The target was a DUF4468 domain-containing protein from the bacterial family Weeksellaceae.

Target sequence: MKRFFLSVMLAVSALAFAQQKPVREIYNYTAKNDAALVKAKTDLFLLDVVSSGRFTVEPISSGTDHLDLFLIMPLEAGKIKSRLRYDFMKESFVVSLSNSHLITRDNKFVKIDNEKDRNHKTILDNLKNLVFKTYEKEIYK

Its site combined a helical face, part hydrophobic and part charged, with neighboring strands and loops. The starting design, a 72-residue minibinder, met it mainly with its first and third helices.

Starting binder: SKLRAFVDEQINKLRGIVRTLLAGTTSPDDIAAYKDFLKQIDEIEANPDAEQALRQIQAAIREVIEYLQALN

Here is the predicted structure of the unmutated complex.
């Protein structure tokens, strides 16, 4: 009985978590790409993203070991607003993308979390490509 | 302005990085380079043209990155 109930609870939690899971990637420092260099490259990456004119950023907080911000993509229908967080730990650094929403022109909030919705999937895939794939290329360059 | 506030934030971040690097070295060449970067950062902060200061801080961050990469 306990094993069956625990298994059902774990399965339900895993399914719900998979549908709403933030996207995270863990990256490693190297001898030639230490914490100071990674922090500078991260700042340059964000400056280049803003300078492209396709995105803006709104800072939430920053410190020696983290950077937390909203990444905002203007659209005709409003804007996409996502939380982007960097954690610079002793041996690794973590990038987290979460809470992506469409904010409509009349200030309604629509979660961008349904991978079955083609528009949601396209938006999320574009954000993931910038935040993780393009970032990884720049950071290990 | 909002642009100026963003530029000043980036200036402060780079200054903090370079100050940490300066405090962590005894190499005379590195000390001289890091002091030169701090002077460059001060000149960028003094620039009243926020759009030009933005381009200058981007260039300064790239120069620091290139210097650190050359040390490795």
């Amino acid at each position: 009985m306990k094993r069956f109930f625990l298994s059902v609870m774990l399965a339900v939690s895993a399914l719900a978590f998979a549908q709403q899971k933030p996207v995270r990637e863990i990256y490693n420092y190297t001898a030639k790409n230490d914490a100071a260099l990674v922090k500078a490259k991260t700042d340059l990456f964000l400056l280049d993203v803003v300078s492209s004119g396709r995105f803006t950023v709104e800072p939430i907080s920053s410190g020696t070991d983290h950077l937390d911000l909203f990444l905002i993509m203007p659209l005709e229908a409003g804007k996409i607003k996502s939380r982007l967080r960097y954690d610079f730990m002793k041996e690794s650094f973590v990038v987290s993308l979460s809470n992506s929403h469409l904010i409509t022109r009349d200030n309604k909030f629509v979660k961008i979390d349904n991978e079955k919705d083609r528009n949601h999937k396209t938006i999320l895939d574009n954000l993931k490509n910038l935040v993780f794939k393009t970032y990884e290329k720049e950071i290990y360059k | 302005s909002k642009l100026r506030a963003f530029v000043d934030e980036q200036i402060n971040k780079l200054r903090g990085i370079v100050r940490t690097l300066l405090a962590g070295t005894t190499s005379p060449d590195d000390i001289a380079a890091y002091k030169d970067f701090l002077k460059q950062i001060d000149e960028i902060e003094a620039n009243p043209d926020a759009e030009q200061a933005l381009r200058q801080i981007q260039a300064a961050i790239r120069e620091v990155i290139e210097y650190l990469q050359a040390l490795n």

All structures and effects described here were predicted by models, not tested experimentally. Each candidate made one change to the binder and was compared with the current lead, initially the starting design.

## Candidate 1

Leucine 54 to phenylalanine altered a helix 3 residue that only grazed target Leu47 and Ser51. Predicted affinity was essentially unchanged, and leucine stayed. The ring packed against both residues and target Val50, but the fuller contact brought no evident benefit.

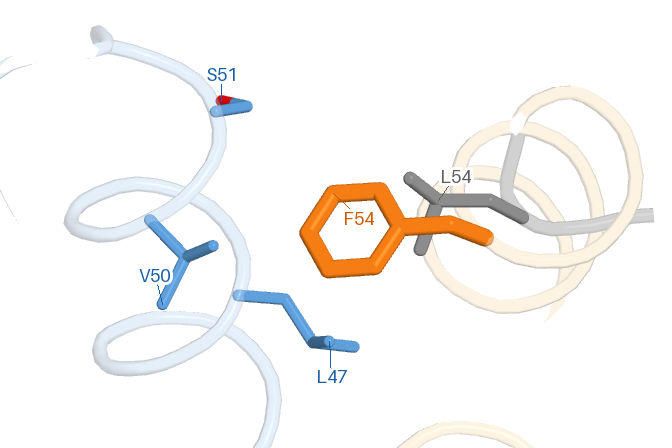
Leucine 54 (gray) to phenylalanine (orange), with target Leu47, Val50 and Ser51 (blue). Only one of the repeated predictions is pictured each time, with dashes for its possible hydrogen bonds; only those that persist from model to model count as bonds in the text.

## Candidate 2

Asparagine 72 to tyrosine changed the binder's C-terminal residue, which lay against target Lys32 and hydrogen-bonded to its backbone. The predicted effect was neutral, so asparagine remained. Tyrosine packed on target Lys32 and Leu37 and hydrogen-bonded to Asp34, perhaps an even trade for the lost backbone bond.

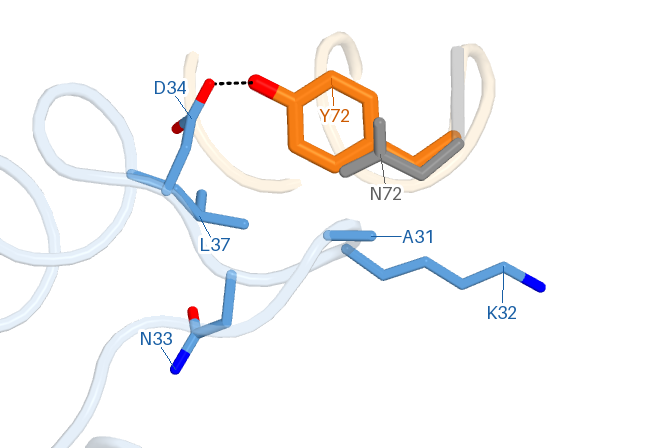
Asparagine 72 to tyrosine, with target Lys32, Asp34 and Leu37.

## Candidate 3

Glutamine 58 to valine replaced a helix 3 side chain that rested on target Leu47 and hydrogen-bonded to Asp48 and Ser51. Computed binding went down, and the change was dropped. No reliable pose emerged. Valine cannot form those side-chain hydrogen bonds, which may have helped position the helix.

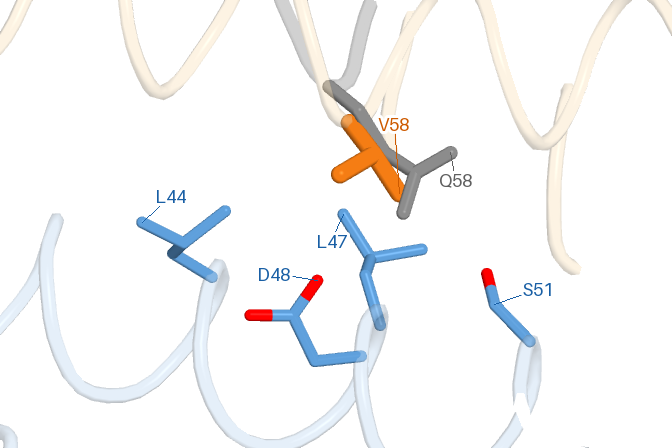
Glutamine 58 to valine, with target Leu47, Asp48 and Ser51.

## Candidate 4

Glutamine 10 to tyrosine put a ring on helix 1 where glutamine had touched target Leu47. Predicted affinity increased greatly, making this the current lead. Tyrosine covered target Asp43 as well as Leu47, and binder Lys13 now also packed on Asp43. A larger nonpolar surface probably suited the exposed leucine better than an amide.

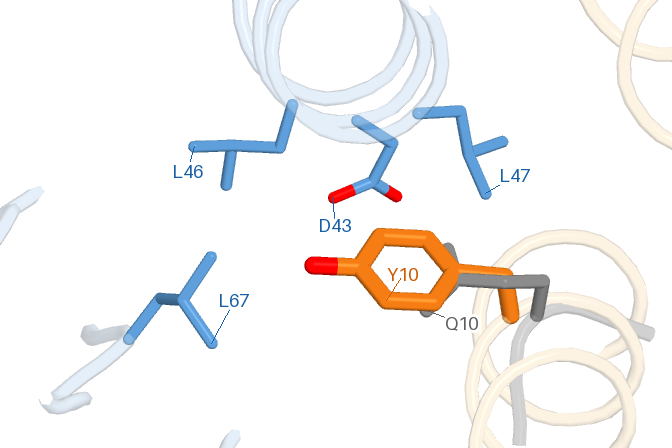
Glutamine 10 to tyrosine, with target Asp43, Leu46, Leu47 and Leu67.

## Candidate 5

Glutamine 69 to alanine shortened a residue late in helix 3 that leaned on target Leu37. The change was computed to be unfavorable and was discarded. Alanine made no lasting contact, and although binder Ile57 picked up target Leu47, the lost cover over Leu37 apparently mattered more.

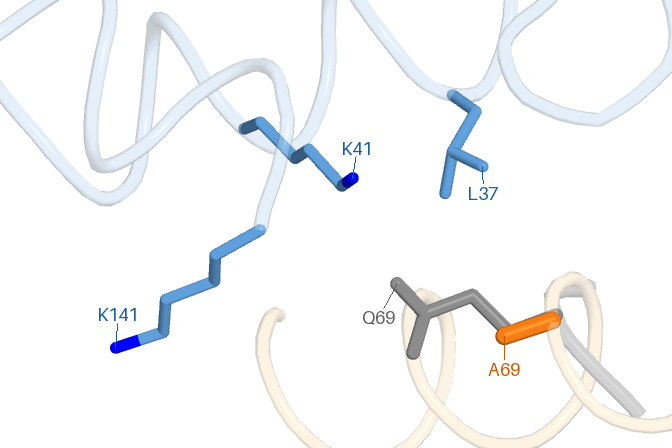
Glutamine 69 to alanine, with target Leu37, Lys41 and Lys141.

## Candidate 6

Lysine 13 to leucine removed a helix 1 charge. The lysine had packed on target Asp43, formed a salt bridge with it and hydrogen-bonded to target Ser62. The change was predicted to diminish binding sharply, so lysine stayed. Leucine touched target Asp43 and Leu67, probably too little packing to repay the lost polar interactions.

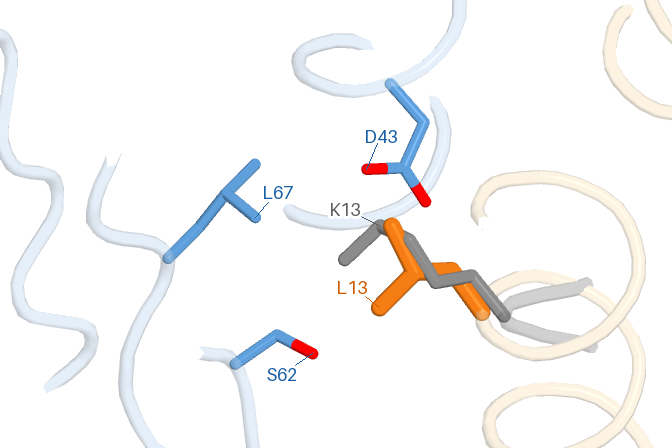
Lysine 13 to leucine, with target Asp43, Ser62 and Leu67.

## Candidate 7

Glutamine 58 to leucine revisited the residue that contacted target Leu47 and hydrogen-bonded to Asp48 and Ser51. The predicted effect was strongly negative, and glutamine was retained. The model could not place this binder with confidence. Leucine is close to glutamine in size, suggesting that the missing polar tip was the problem.

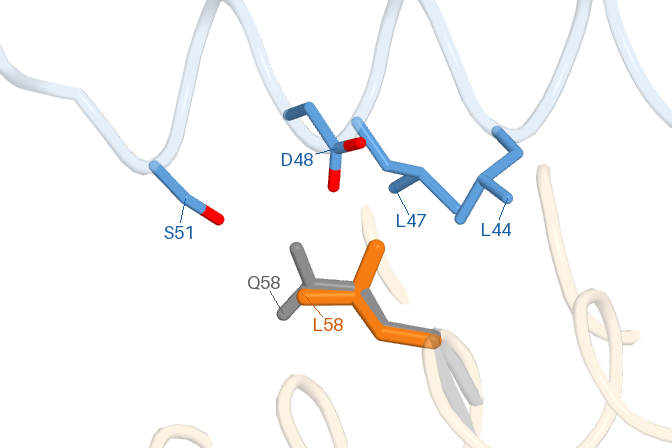
Glutamine 58 to leucine, overlaid on the earlier design's pose, with target Leu47, Asp48 and Ser51.

## Candidate 8

Isoleucine 17 to valine trimmed one carbon from a helix 1 residue packed against target Lys39 and Ala40. Predicted affinity decreased, and the change was not kept. Valine had no persistent target contact, and binder Ile61 lost its contact with target Leu44. Isoleucine's extra reach seemed necessary opposite so small a residue as alanine.

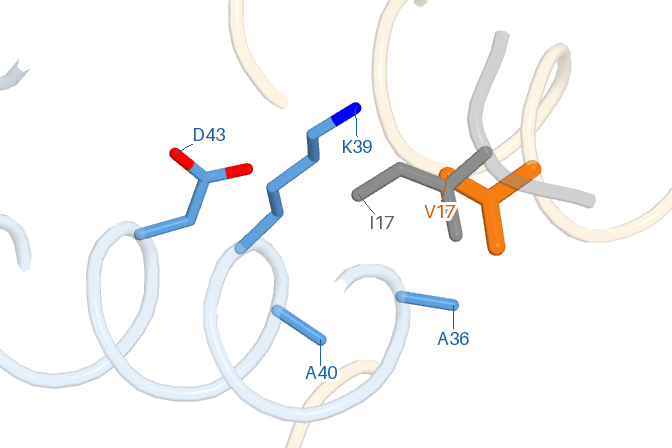
Isoleucine 17 to valine, with target Ala36, Lys39 and Ala40.

## Candidate 9

Glutamate 63 to lysine reversed a charge on helix 3, at a position without stable target contact. Computed binding went up, and this became the current lead. Lysine made no stable contact either, so the contacts did not explain the gain. Longer-range electrostatics or an effect on the binder's own fold were possibilities.

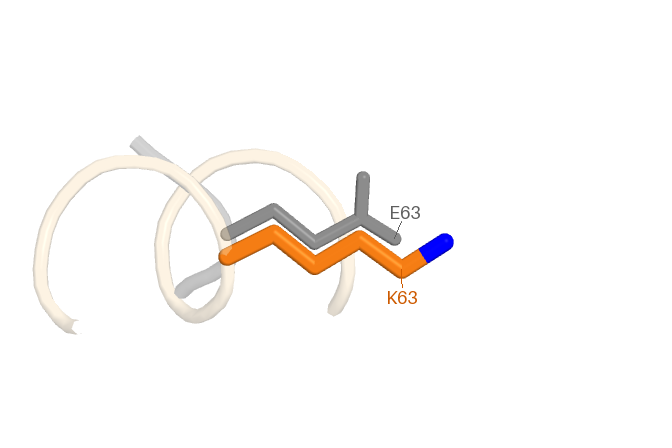
Glutamate 63 to lysine, with no target residue near enough to show.

## Candidate 10

Glutamine 58 to valine was tried again, in a lead whose glutamine packed on target Leu44 and Leu47 and bonded to Asp48 and Ser51. The change was computed to be highly unfavorable and was set aside. The pose was again uncertain, suggesting that gains elsewhere could not replace those hydrogen bonds.

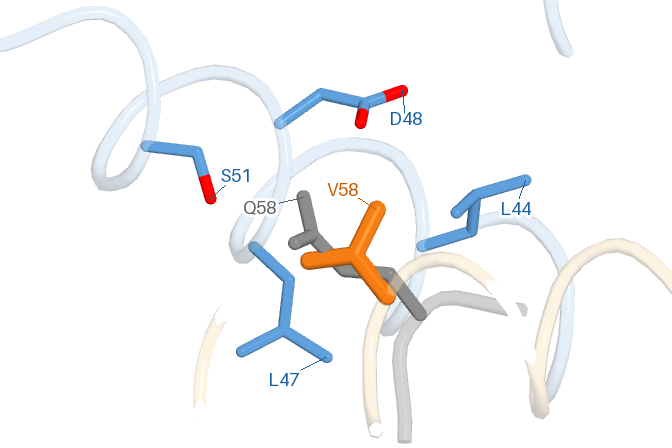
Glutamine 58 to valine, with target Leu44, Leu47, Asp48 and Ser51.

## Candidate 11

Tyrosine 10 to methionine exchanged the ring lying on target Asp43 and Leu47 for a flexible chain. The change was predicted to boost binding and was carried forward. Methionine kept both contacts and reached target Leu67. Binder Phe6 gained target Leu46, while binder Glu9 packed on and hydrogen-bonded to target Ser62. A pliable nonpolar side chain may have let helix 1 settle more closely.

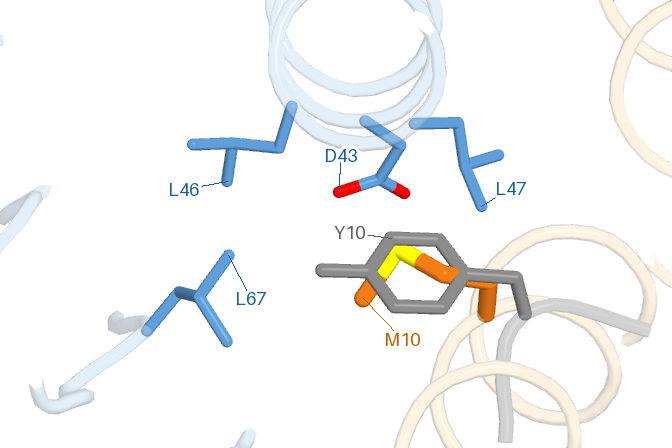
Tyrosine 10 to methionine, with target Asp43, Leu46, Leu47 and Leu67.

## Candidate 12

Isoleucine 57 to leucine reshaped a helix 3 residue in contact with target Leu47. Computed binding held about level, and isoleucine stayed. Leucine made the same contact, so either isomer seemed adequate. Meanwhile, binder Lys13 traded its salt bridge with target Asp43 for a hydrogen bond to the backbone of target Gly63.

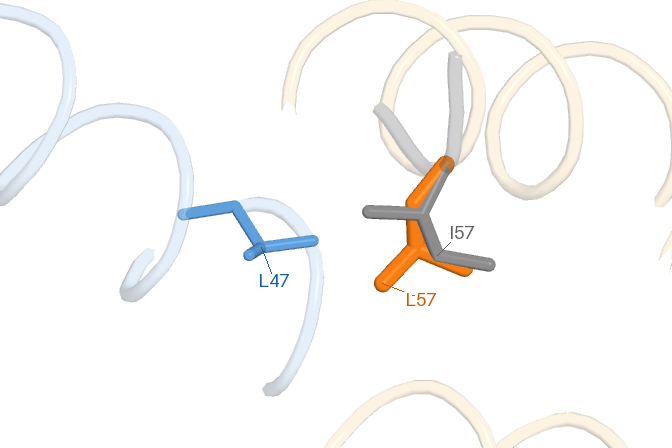
Isoleucine 57 to leucine, with target Leu47.

## Candidate 13

Glutamate 9 to aspartate shortened a helix 1 side chain that packed on and hydrogen-bonded to target Ser62. Predicted affinity hardly moved, leaving the current lead in place. Aspartate kept the bond but not the packing, which apparently contributed little.

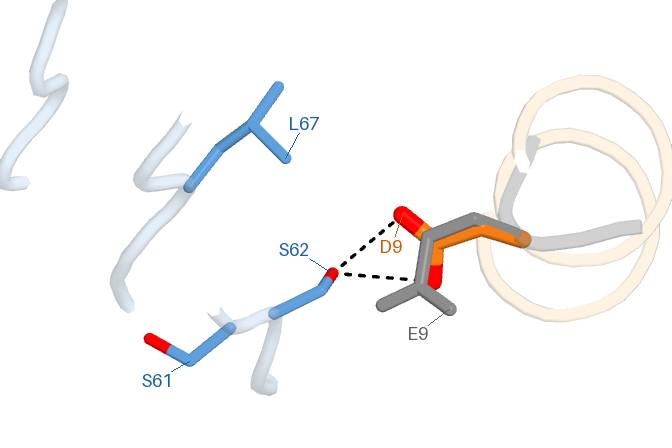
Glutamate 9 to aspartate, with target Ser61, Ser62 and Leu67.

## Candidate 14

Isoleucine 61 to phenylalanine enlarged a helix 3 residue seated on target Ala40, Asp43 and Leu44. The predicted effect was negligible, and isoleucine was kept. The ring gained target Leu47 but left Ala40. Binder Glu9 lost target Ser62 and binder Ile17 lost target Lys39, so the bulk seemed to redistribute contacts without improving the fit.

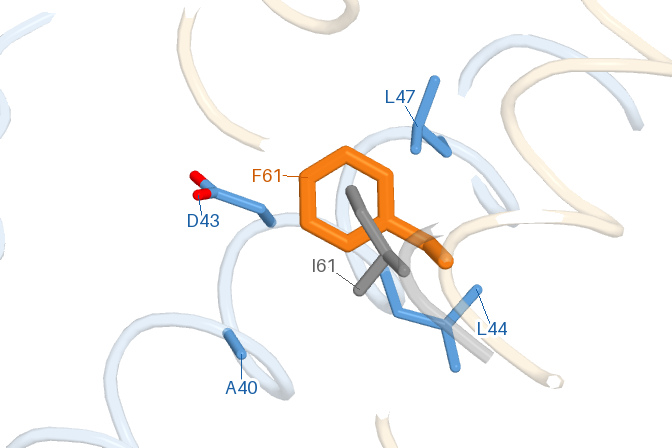
Isoleucine 61 to phenylalanine, with target Ala40, Asp43, Leu44 and Leu47.

## Candidate 15

Phenylalanine 6 to tryptophan enlarged the helix 1 ring nestled among target Leu46, Leu47, Val50, Val57 and Pro59. Computed binding went down steeply, and the change was rejected. Tryptophan lost Leu46 and Pro59, while binder Lys13, Ile57 and Gln58 lost packing on target Asp43, Leu47 and Leu44, respectively. The indole was probably too large for this hydrophobic pocket and displaced both helices.

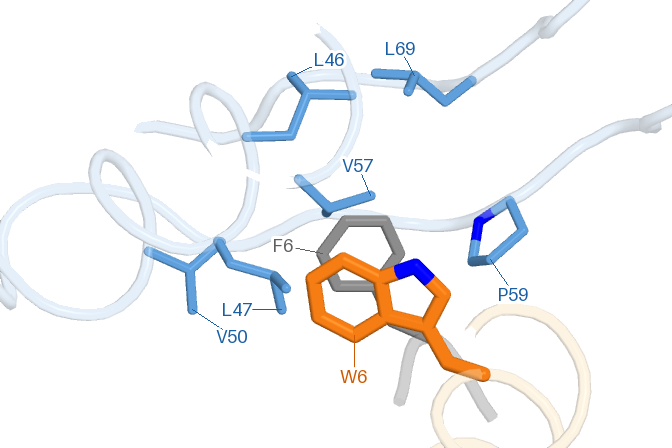
Phenylalanine 6 to tryptophan, with target Leu46, Leu47, Val50, Val57 and Pro59.

## Candidate 16

Lysine 13 to phenylalanine replaced the side chain that lay against target Asp43 and formed a salt bridge with it. The predicted effect was positive, and the candidate became the current lead. The ring packed on target Lys39, Asp43, Leu67 and Phe88. Binder Met10 gained target Leu46, binder Ile17 gained target Ala36, and binder Glu9 bonded to the backbone of target Ser62. Unlike leucine in an earlier lead, phenylalanine apparently filled enough space to outweigh the lost charge pair.

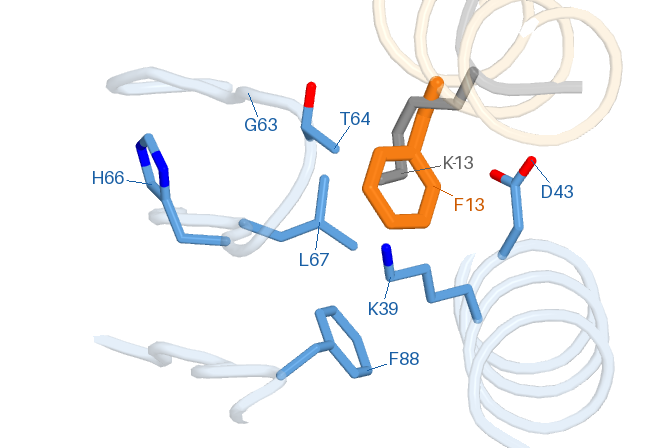
Lysine 13 to phenylalanine, with target Lys39, Asp43, Leu67 and Phe88.

## Candidate 17

Glutamine 58 to arginine added charge where glutamine packed on target Leu44 and Leu47 and bonded to Asp48 and Ser51. Predicted affinity stayed about the same, so glutamine remained. Arginine preserved the packing, added some on Ser51, kept that hydrogen bond and formed a salt bridge with Asp48. This supported the inference that the position needed a long hydrogen-bond donor.

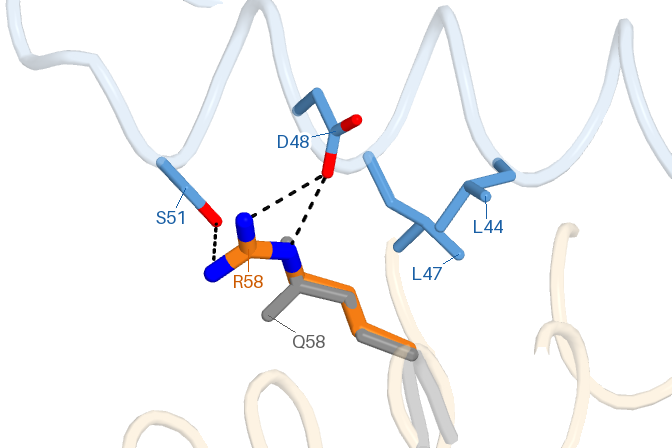
Glutamine 58 to arginine, with target Leu44, Leu47, Asp48 and Ser51.

## Candidate 18

Glutamate 9 to proline changed a residue that touched target Pro59 and Ser62 and hydrogen-bonded to the serine's side chain and backbone. The change was computed to be neutral and was not adopted. Proline retained only Pro59. Binder Lys2 lost its salt bridge with target Glu58, and binder Met10 lost target Asp43 and Leu46. The contacts did not explain why these losses, and a residue that usually disrupts helices, were tolerated.

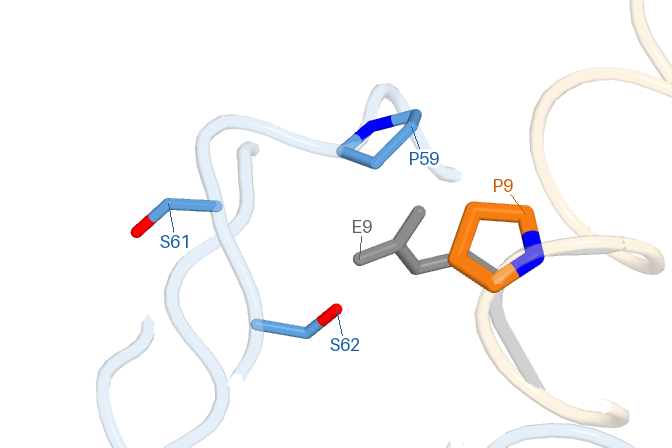
Glutamate 9 to proline, with target Pro59, Ser61 and Ser62.

## Candidate 19

Alanine 5 to asparagine altered a helix 1 residue that just brushed target Pro59. Computed binding showed little difference, and alanine stayed. Asparagine was equally marginal in its contact, as might be expected at the rim of the interface.

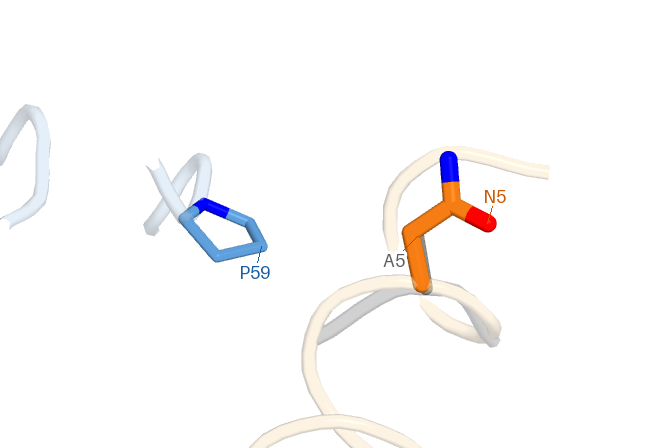
Alanine 5 to asparagine, with target Pro59.

## The resulting design

Candidate 16 was the best overall, carrying glutamine 10 to methionine (by way of tyrosine), lysine 13 to phenylalanine and glutamate 63 to lysine. Its predicted binding was far better than that of the starting design, and its interface was modelled with confidence.

Final binder: SKLRAFVDEMINFLRGIVRTLLAGTTSPDDIAAYKDFLKQIDEIEANPDAEQALRQIQAAIRKVIEYLQALN

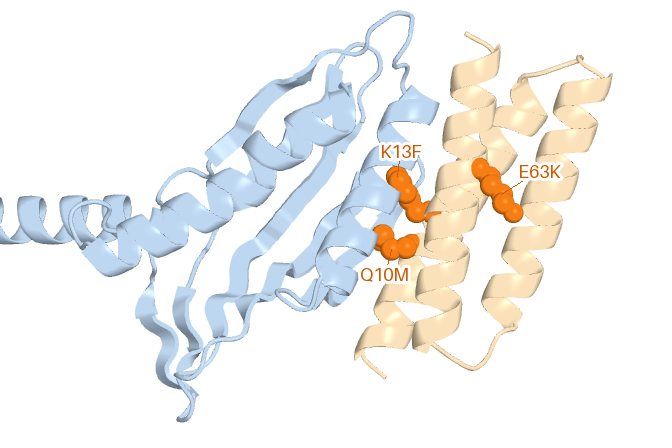
The final complex, with the target in pale blue, the binder in pale orange and side chains differing from the start as orange spheres.

## What the predictions favored

On binder helix 1, the predictions favored a row of well-fitted hydrophobic side chains. Phe6 sat among target Leu46, Leu47, Val50 and Val57, and Met10 lay over target Asp43, Leu46 and Leu47. Phe13 reached target Leu67 and Phe88, and Ile17 met target Ala36, Lys39 and Ala40.

On helix 3, they favored a long polar donor at position 58, glutamine or arginine, to engage target Asp48 and Ser51. Binder Ile61, Ile65, Leu68 and Gln69 covered the target helix from Ala36 to Leu44, although positions 65 and 68 were never varied. Lysine was preferred to glutamate at binder position 63, for unclear reasons.

The changes to avoid in the binder were valine or leucine at 58, tryptophan at 6, leucine at 13, and shortening Ile17 or Gln69. The substitutions tried at positions 5, 9, 54, 57, 61 and 72 made little predicted difference, even when they added contacts.